Designing a minibinder against Ribonuclease HIII

A surface that mixes grease with charge is a tricky thing to bind. The site on the RNase H type-2 domain of Ribonuclease HIII from Exiguobacterium sibiricum is largely helical, with leucines and a valine set among glutamates, an aspartate and arginines. A binder has to cover the nonpolar parts without leaving the charged groups stripped of water and short of partners.

The target sequence: WSVVGSDEVGKGDFFGPLVVVAAYVDKTKIELVRELGVRDSKNVSDPEIRTIARDLHAVIPYEYRILHNPDYNRMQRTMTQGKMTALLHNSALNGLLTRLDEPPQAILIDQFAEKAVYYKHLSGETNQVKDNVYFSTKAEGIHVAVAAASILARAIFLKEMDQLSRQTGTEIPKGAGAKVDQVAASLLLRYGPERLQEWTKYHFANTKKAEALAKK

The starting binder, 66 residues long: MQKVITLEDIKDFIKKTDDPELKKSAEGLEKFFEIKAKIDPDASKEAREIIRKGLREVLKLIRESL

Here is the predicted structure of the unmutated complex.
Amino acid sequence: WSVVGSDEVGKGDFFGPLVVVAAYVDKTKIELVRELGVRDSKNVSDPEIRTIARDLHAVIPYEYRILHNPDYNRMQRTMTQGKMTALLHNSALNGLLTRLDEPPQAILIDQFAEKAVYYKHLSGETNQVKDNVYFSTKAEGIHVAVAAASILARAIFLKEMDQLSRQTGTEIPKGAGAKVDQVAASLLLRYGPERLQEWTKYHFANTKKAEALAKK
Amino acid sequence: MQKVITLEDIKDFIKKTDDPELKKSAEGLEKFFEIKAKIDPDASKEAREIIRKGLREVLKLIRESL
């Protein structure tokens, strides 16, 4: 089957953007994509993610959307992360579909919300992608196009994190754990709360934890 | 803008390449695009990594020439 897959990266990360990729794998390209090392992204190291993504850029069409922290924080005032994610998936899918010579046989979205909730989030959108759309948890195991989208999204996320590390002068950790709180506290002390908002999903509990740590 | 490599790009690379190892890897890539190659399920991890590295190098060189 020739499939469009889509996935997101960054939802649980305090630092950095929300990234969505839609990727098309024609049935004739499935073996090549697998030979290049595409597999469940959880089993792929960060260096290998970057390498495979460069290969995929040359062999399959894909579209991405990046919601950077300032725009994320503005939108968060009026919408949930789930709605932001749905809007990004729909936008990336629309963009990718315009570049294909033929419609895909299926569109497989790595499920982050129930189908009904996804389309409720899109209710205000003029162009909703609805034809042959399927949702599944563990969609990377169903079709390699979702694994490809996952790898591409993670590669984009890692590049954005590299950029944040350069901007802040500090190695920016992934996730939302205790190390993230500590780094956030140091950046808060050094740059202030307005600058911290440029690099973070500010509504996360990590902000309050970092404020407490900065008071010592 | 993304440019996806075509079979013609690979064939052109094969004609222009003097390095015998690169030519062999490019011919392997051609076979994947022509749907004449499949993953050998019995191949060792090491053997598949050598093939992958060769394909990767050819893809890099073709991409840089576009």

Every structure and outcome here is computed, with none measured at the bench. Each trial edits the best binder so far, called the baseline, and is compared with it.

1. Q: The binder's Leu61, in helix 3, has no lasting contact with the target. What does L61Q do? A: It is predicted to be neutral, and the baseline stays. Gln61 also stays clear of the target, which probably explains the indifference despite some shifted contacts elsewhere.

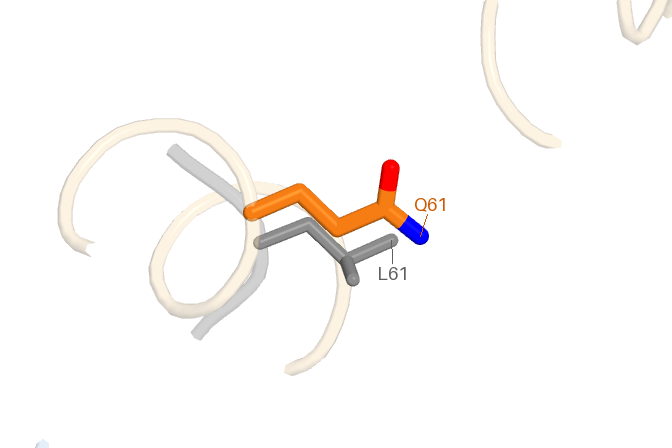
L61Q, with the old side chain gray and the new one orange; target residues, blue in other close-ups, are too distant to draw. Each close-up shows one of several predicted models, with close polar atoms joined by dashes; a bond that most other predictions lack is treated as absent in the text.

2. Q: Val4, in the binder's opening loop, rests against target Val59, Ile60 and Pro61. How does V4W fare? A: It is predicted to weaken binding and is dropped. The binder can no longer be placed reliably. A rigid indole may be too bulky for this nonpolar patch.

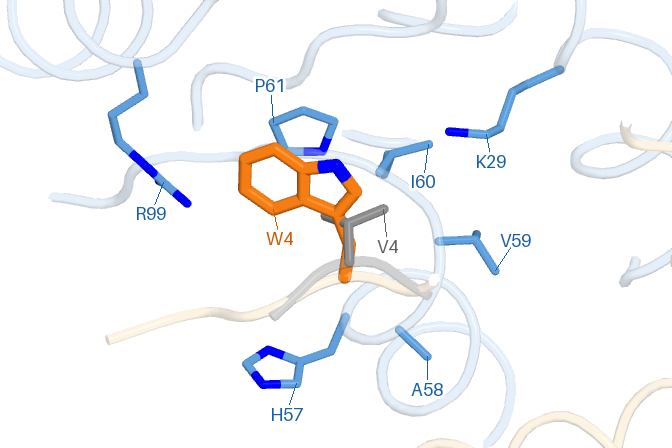
V4W, with target residues including Val59, Ile60 and Pro61.

3. Q: The binder's loop residue Ile5 pairs backbone to backbone with target Ala58. Its Arg52, in helix 3, hydrogen-bonds to the target's Glu35 backbone, touches Leu36, lies near Arg39 and forms a salt bridge with Glu48. What follows from I5M with R52N? A: The pair is expected to hurt badly and is discarded. The resulting pose is uncertain. Asparagine lacks arginine's reach and charge, but either edit could be responsible.

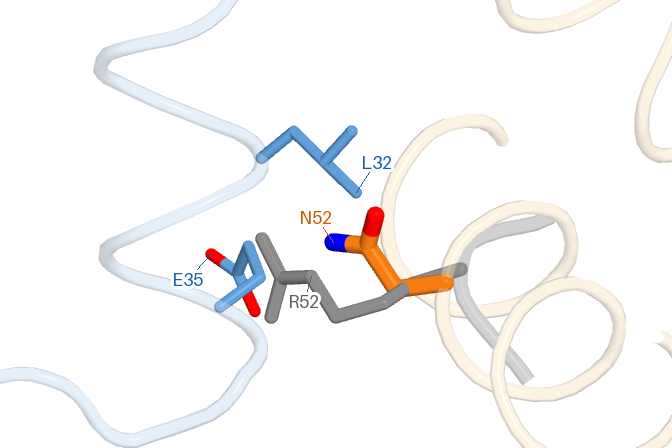
R52N near target Leu32 and Glu35, with the old binder overlaid on the new pose.

4. Q: Ile39, in a binder loop, lies against target Arg34 and Glu35 while its backbone bonds to Glu31. What about I39E? A: Weaker binding is predicted, so Ile39 stays. No dependable pose emerges, though repulsion from the target's nearby glutamates is a plausible cause.

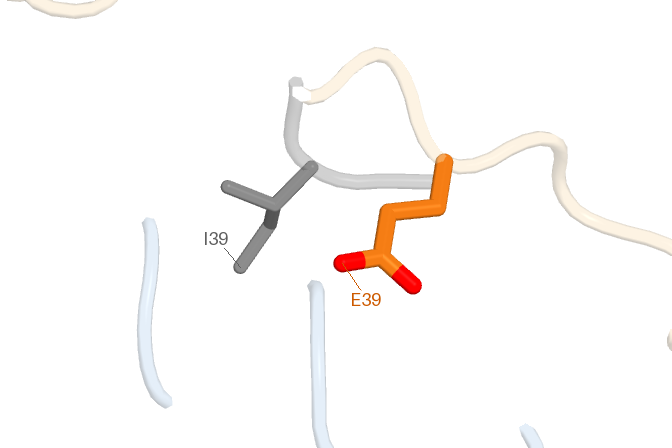
I39E, with the old binder overlaid on the new pose and no target residue near enough to draw.

5. Q: The binder's loop residue Gln2 hydrogen-bonds to target Arg99 and to the backbone of His57, Ile60 and Tyr62. Its Ile51, in helix 3, touches target Glu35. What do Q2E and I51G do together? A: They are predicted to be deleterious and are not kept. The new contacts are uncertain. Glutamate cannot donate hydrogen bonds as glutamine does, and glycine removes packing and can loosen a helix, so both may contribute.

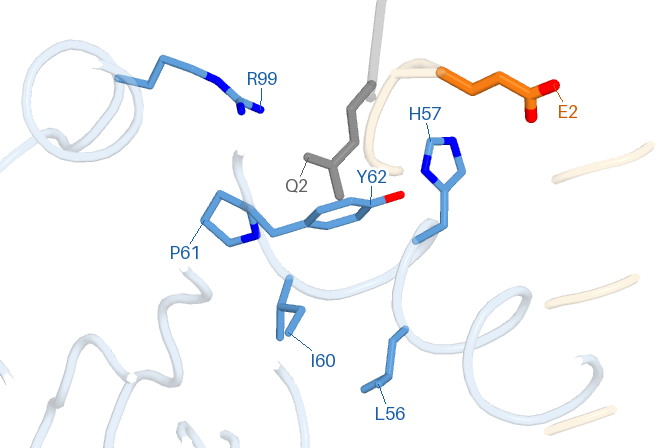
Q2E, with target residues including His57, Ile60, Tyr62 and Arg99.

6. Q: In binder helix 3, Arg56 forms a salt bridge with target Asp55, touches Thr51 and bonds to the Leu36 backbone. The binder's Arg63 bonds to the backbone of target Arg54, close to its positive charge. How do R56Y and R63M fare? A: The combination is expected to hurt, and the baseline holds. No trustworthy pose results. Losing the Asp55 pairing may matter, but the edits are not tested separately.

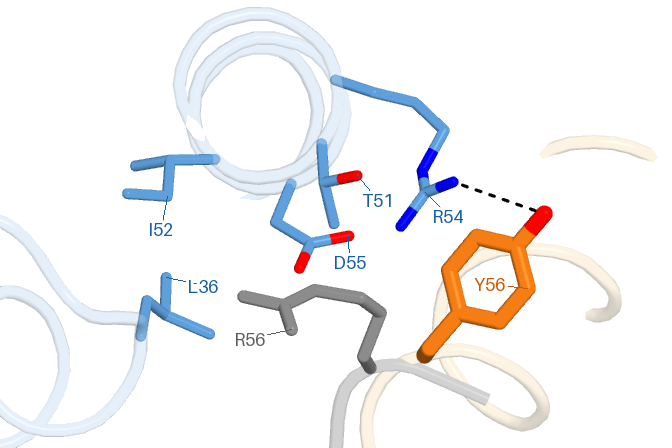
R56Y, with target residues including Leu36, Thr51 and Asp55.

7. Q: Binder Gln2 bonds to the target backbone around Ile60, and binder Arg63 to that of Arg54. What happens with Q2S and R63N? A: Binding is predicted to weaken sharply, and neither edit is kept. The binder's placement is unclear. Both replacements are polar but shorter, so one or both may fall short of their partners.

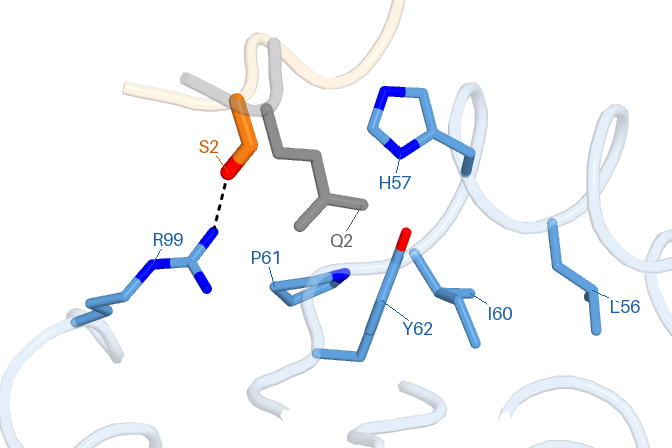
Q2S, with target residues including His57, Pro61, Tyr62 and Arg99.

8. Q: The binder's Ile35, in the loop after helix 2, leans on target Thr28. What does I35G do? A: It is predicted to strengthen binding greatly and becomes the baseline. Gly35 only grazes Thr28, while binder Phe33 gains contact with target Val59. Removing a branched side chain, or freeing the backbone, may let the neighbouring helix settle onto the nonpolar surface.

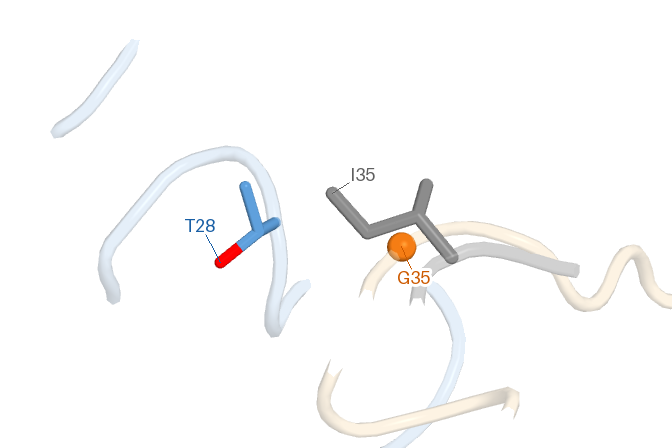
I35G beside target Thr28.

9. Q: Arg48, in binder helix 3, forms a salt bridge with target Glu35. What comes of R48Y? A: The edit is expected to hurt, so Arg48 stays. Tyr48 hardly reaches Glu35. The lost charge pairing probably outweighs gains elsewhere, such as binder Arg52 meeting target Gly37.

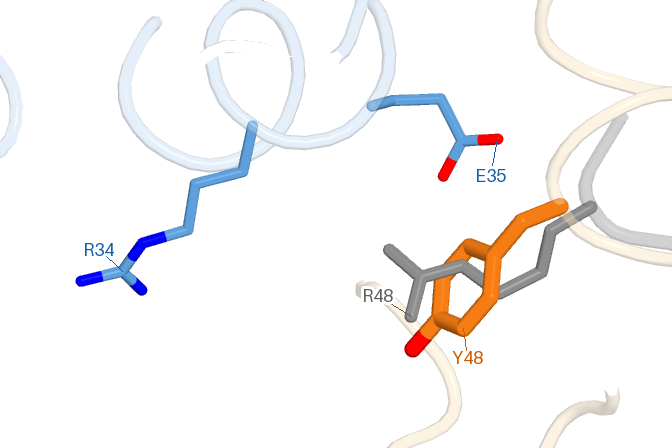
R48Y with target Arg34 and Glu35.

10. Q: Binder Gln2 still bonds to target Arg99 and the backbone of His57, Ile60 and Tyr62. How does Q2Y compare? A: It is predicted to be deleterious and is set aside. Tyr2 keeps bonds to the Ile60 and Tyr62 backbone and reaches Arg99 through its own backbone, but loses the His57 bond and the packing against target Pro61. Glutamine's slim amide seems to fit this stretch better.

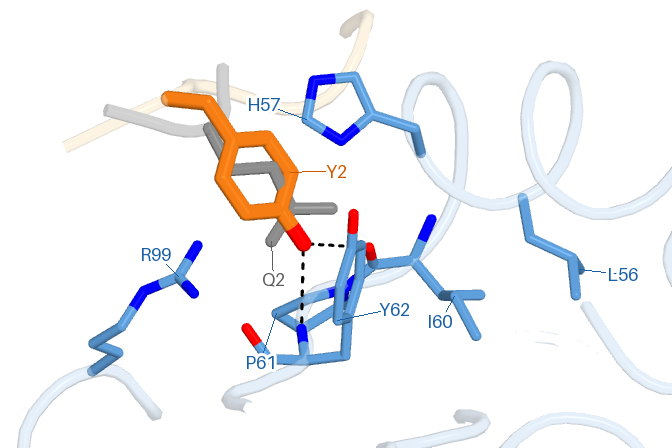
Q2Y, with target residues including His57, Ile60, Pro61 and Tyr62.

11. Q: Phe32, in binder helix 2, sits against target Glu31, Leu32 and Glu35. Binder Ile39 now only brushes target Glu31, Arg34 and Glu35. What do F32Y and I39H bring? A: They are expected to help, and both join the baseline. Tyr32 retains the ring's packing and adds a hydrogen bond to Glu35. His39 also bonds to Glu35, rests against Arg34 and makes a backbone bond to Glu31. Giving the carboxylate donors is a likely benefit, though this trial cannot divide the credit.

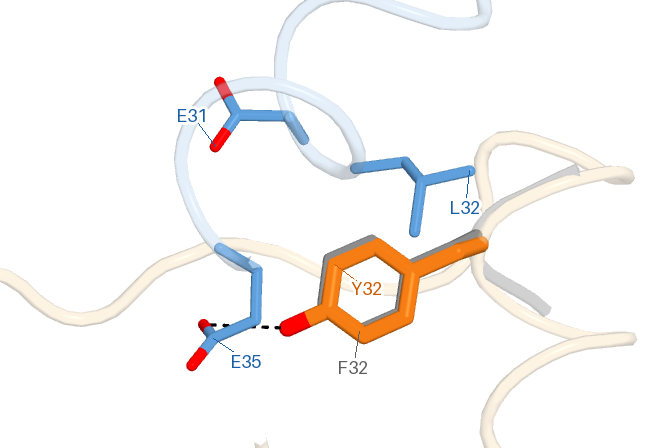
F32Y with target Glu31, Leu32 and Glu35.

12. Q: Asp40, in a binder loop, makes only glancing contact with target Glu35. What does the charge reversal D40R do? A: The predicted effect is neutral, leaving the baseline unchanged. Arg40 is just as peripheral, probably too loosely engaged for its charge to count.

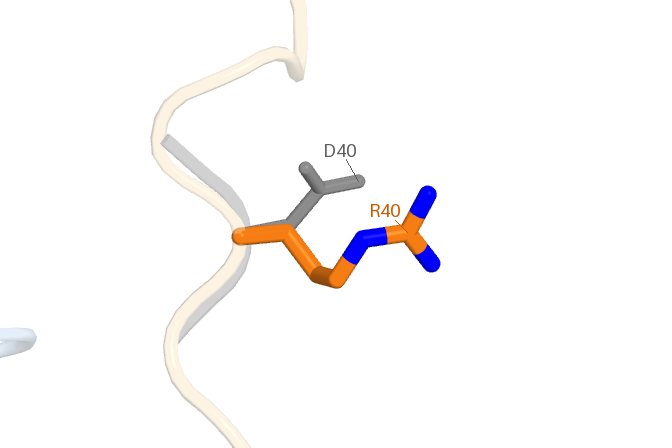
D40R, with no target residue close enough to draw.

13. Q: Binder His39 bonds to target Glu35, touches Arg34 and holds Glu31 through its backbone. What happens with H39A? A: Little change in binding is predicted, and His39 stays. Ala39 merely skims Glu31 and Glu35, so the histidine's contacts appear dispensable. That hints that Tyr32 matters more in trial 11, although removing isoleucine could also play a part.

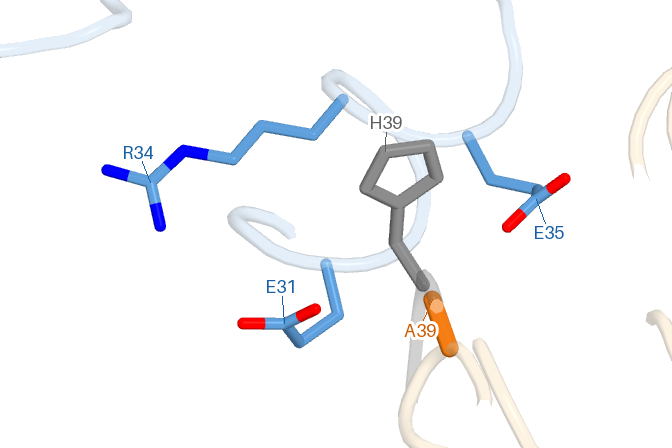
H39A with target Glu31, Arg34 and Glu35.

14. Q: Binder Val4 still lies against target Val59, Ile60 and Pro61. How does V4L fare? A: It is predicted to be beneficial and is carried forward. Leu4 meets the same residues, so the contacts alone do not explain the gain. Leucine may fill the patch more snugly without tryptophan's bulk.

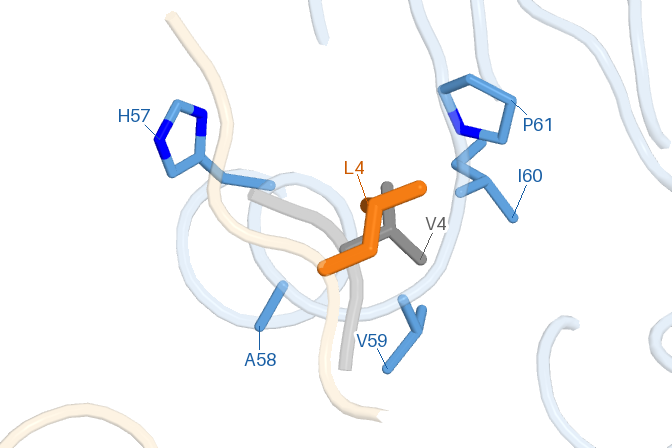
V4L, with target residues including Val59, Ile60 and Pro61.

15. Q: Binder His39 contacts target Glu31, Arg34 and Glu35, while binder Leu59, in helix 3, covers target Leu36, Asp55 and Val59. What do H39K and L59R do? A: Much weaker binding is predicted, and the baseline stands. Lys39 scarcely meets Glu31, and Arg59 shifts to target Ala58 and the Arg54 backbone. Binder Leu29 loses target Leu32, while binder Ile51 and Arg52 lose contacts with Glu35. Since position 39 tolerates alanine, a charge on Leu59's largely nonpolar patch is the likelier cause, though neither edit is isolated.

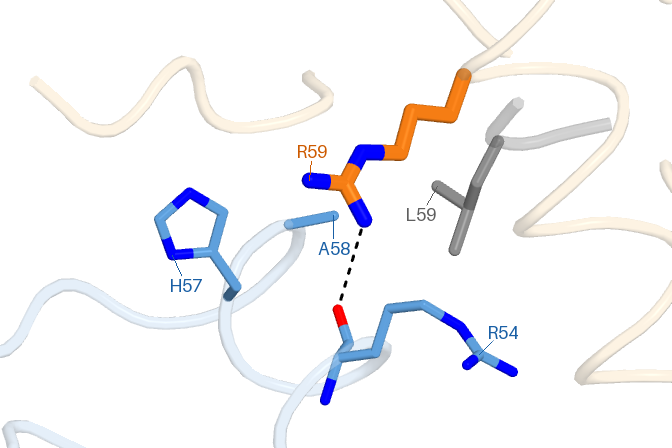
L59R near target Arg54, His57 and Ala58, with the old binder overlaid on the new pose.

The best design is the one from trial 14, carrying V4L, F32Y, I35G and I39H. Its interface is modelled with confidence, and it is predicted to bind far better than the start.

Its sequence: MQKLITLEDIKDFIKKTDDPELKKSAEGLEKYFEGKAKHDPDASKEAREIIRKGLREVLKLIRESL

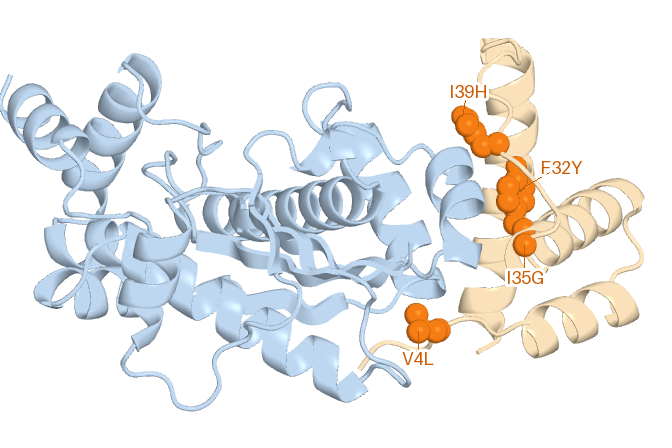
The final complex, with the target pale blue, the binder pale orange and side chains that differ from the start as orange spheres.

For this target, the predictions favor a nonpolar centre with polar partners around it. Binder Leu29, Tyr32, Phe33 and Leu59 cover target Leu32, Leu36 and Val59, with Tyr32 also offering a hydroxyl to Glu35. In the binder's opening loop, they favor glutamine at position 2 for the target's exposed backbone and a medium aliphatic side chain at 4, next to the backbone pairing of Ile5. Glycine is preferred over isoleucine at binder position 35.

They also favor keeping binder Arg52 and Arg56 opposite target Glu48 and Asp55, though that evidence comes from paired edits. Arginine beats tyrosine at binder position 48, even though its salt bridge is absent from the final model. Binder positions 40 and 61 tolerate the edits tried, and 39 accepts histidine or alanine. The binder changes to avoid are a bulky ring at 2 or 4, an acid at 39 and, probably, a charge at 59.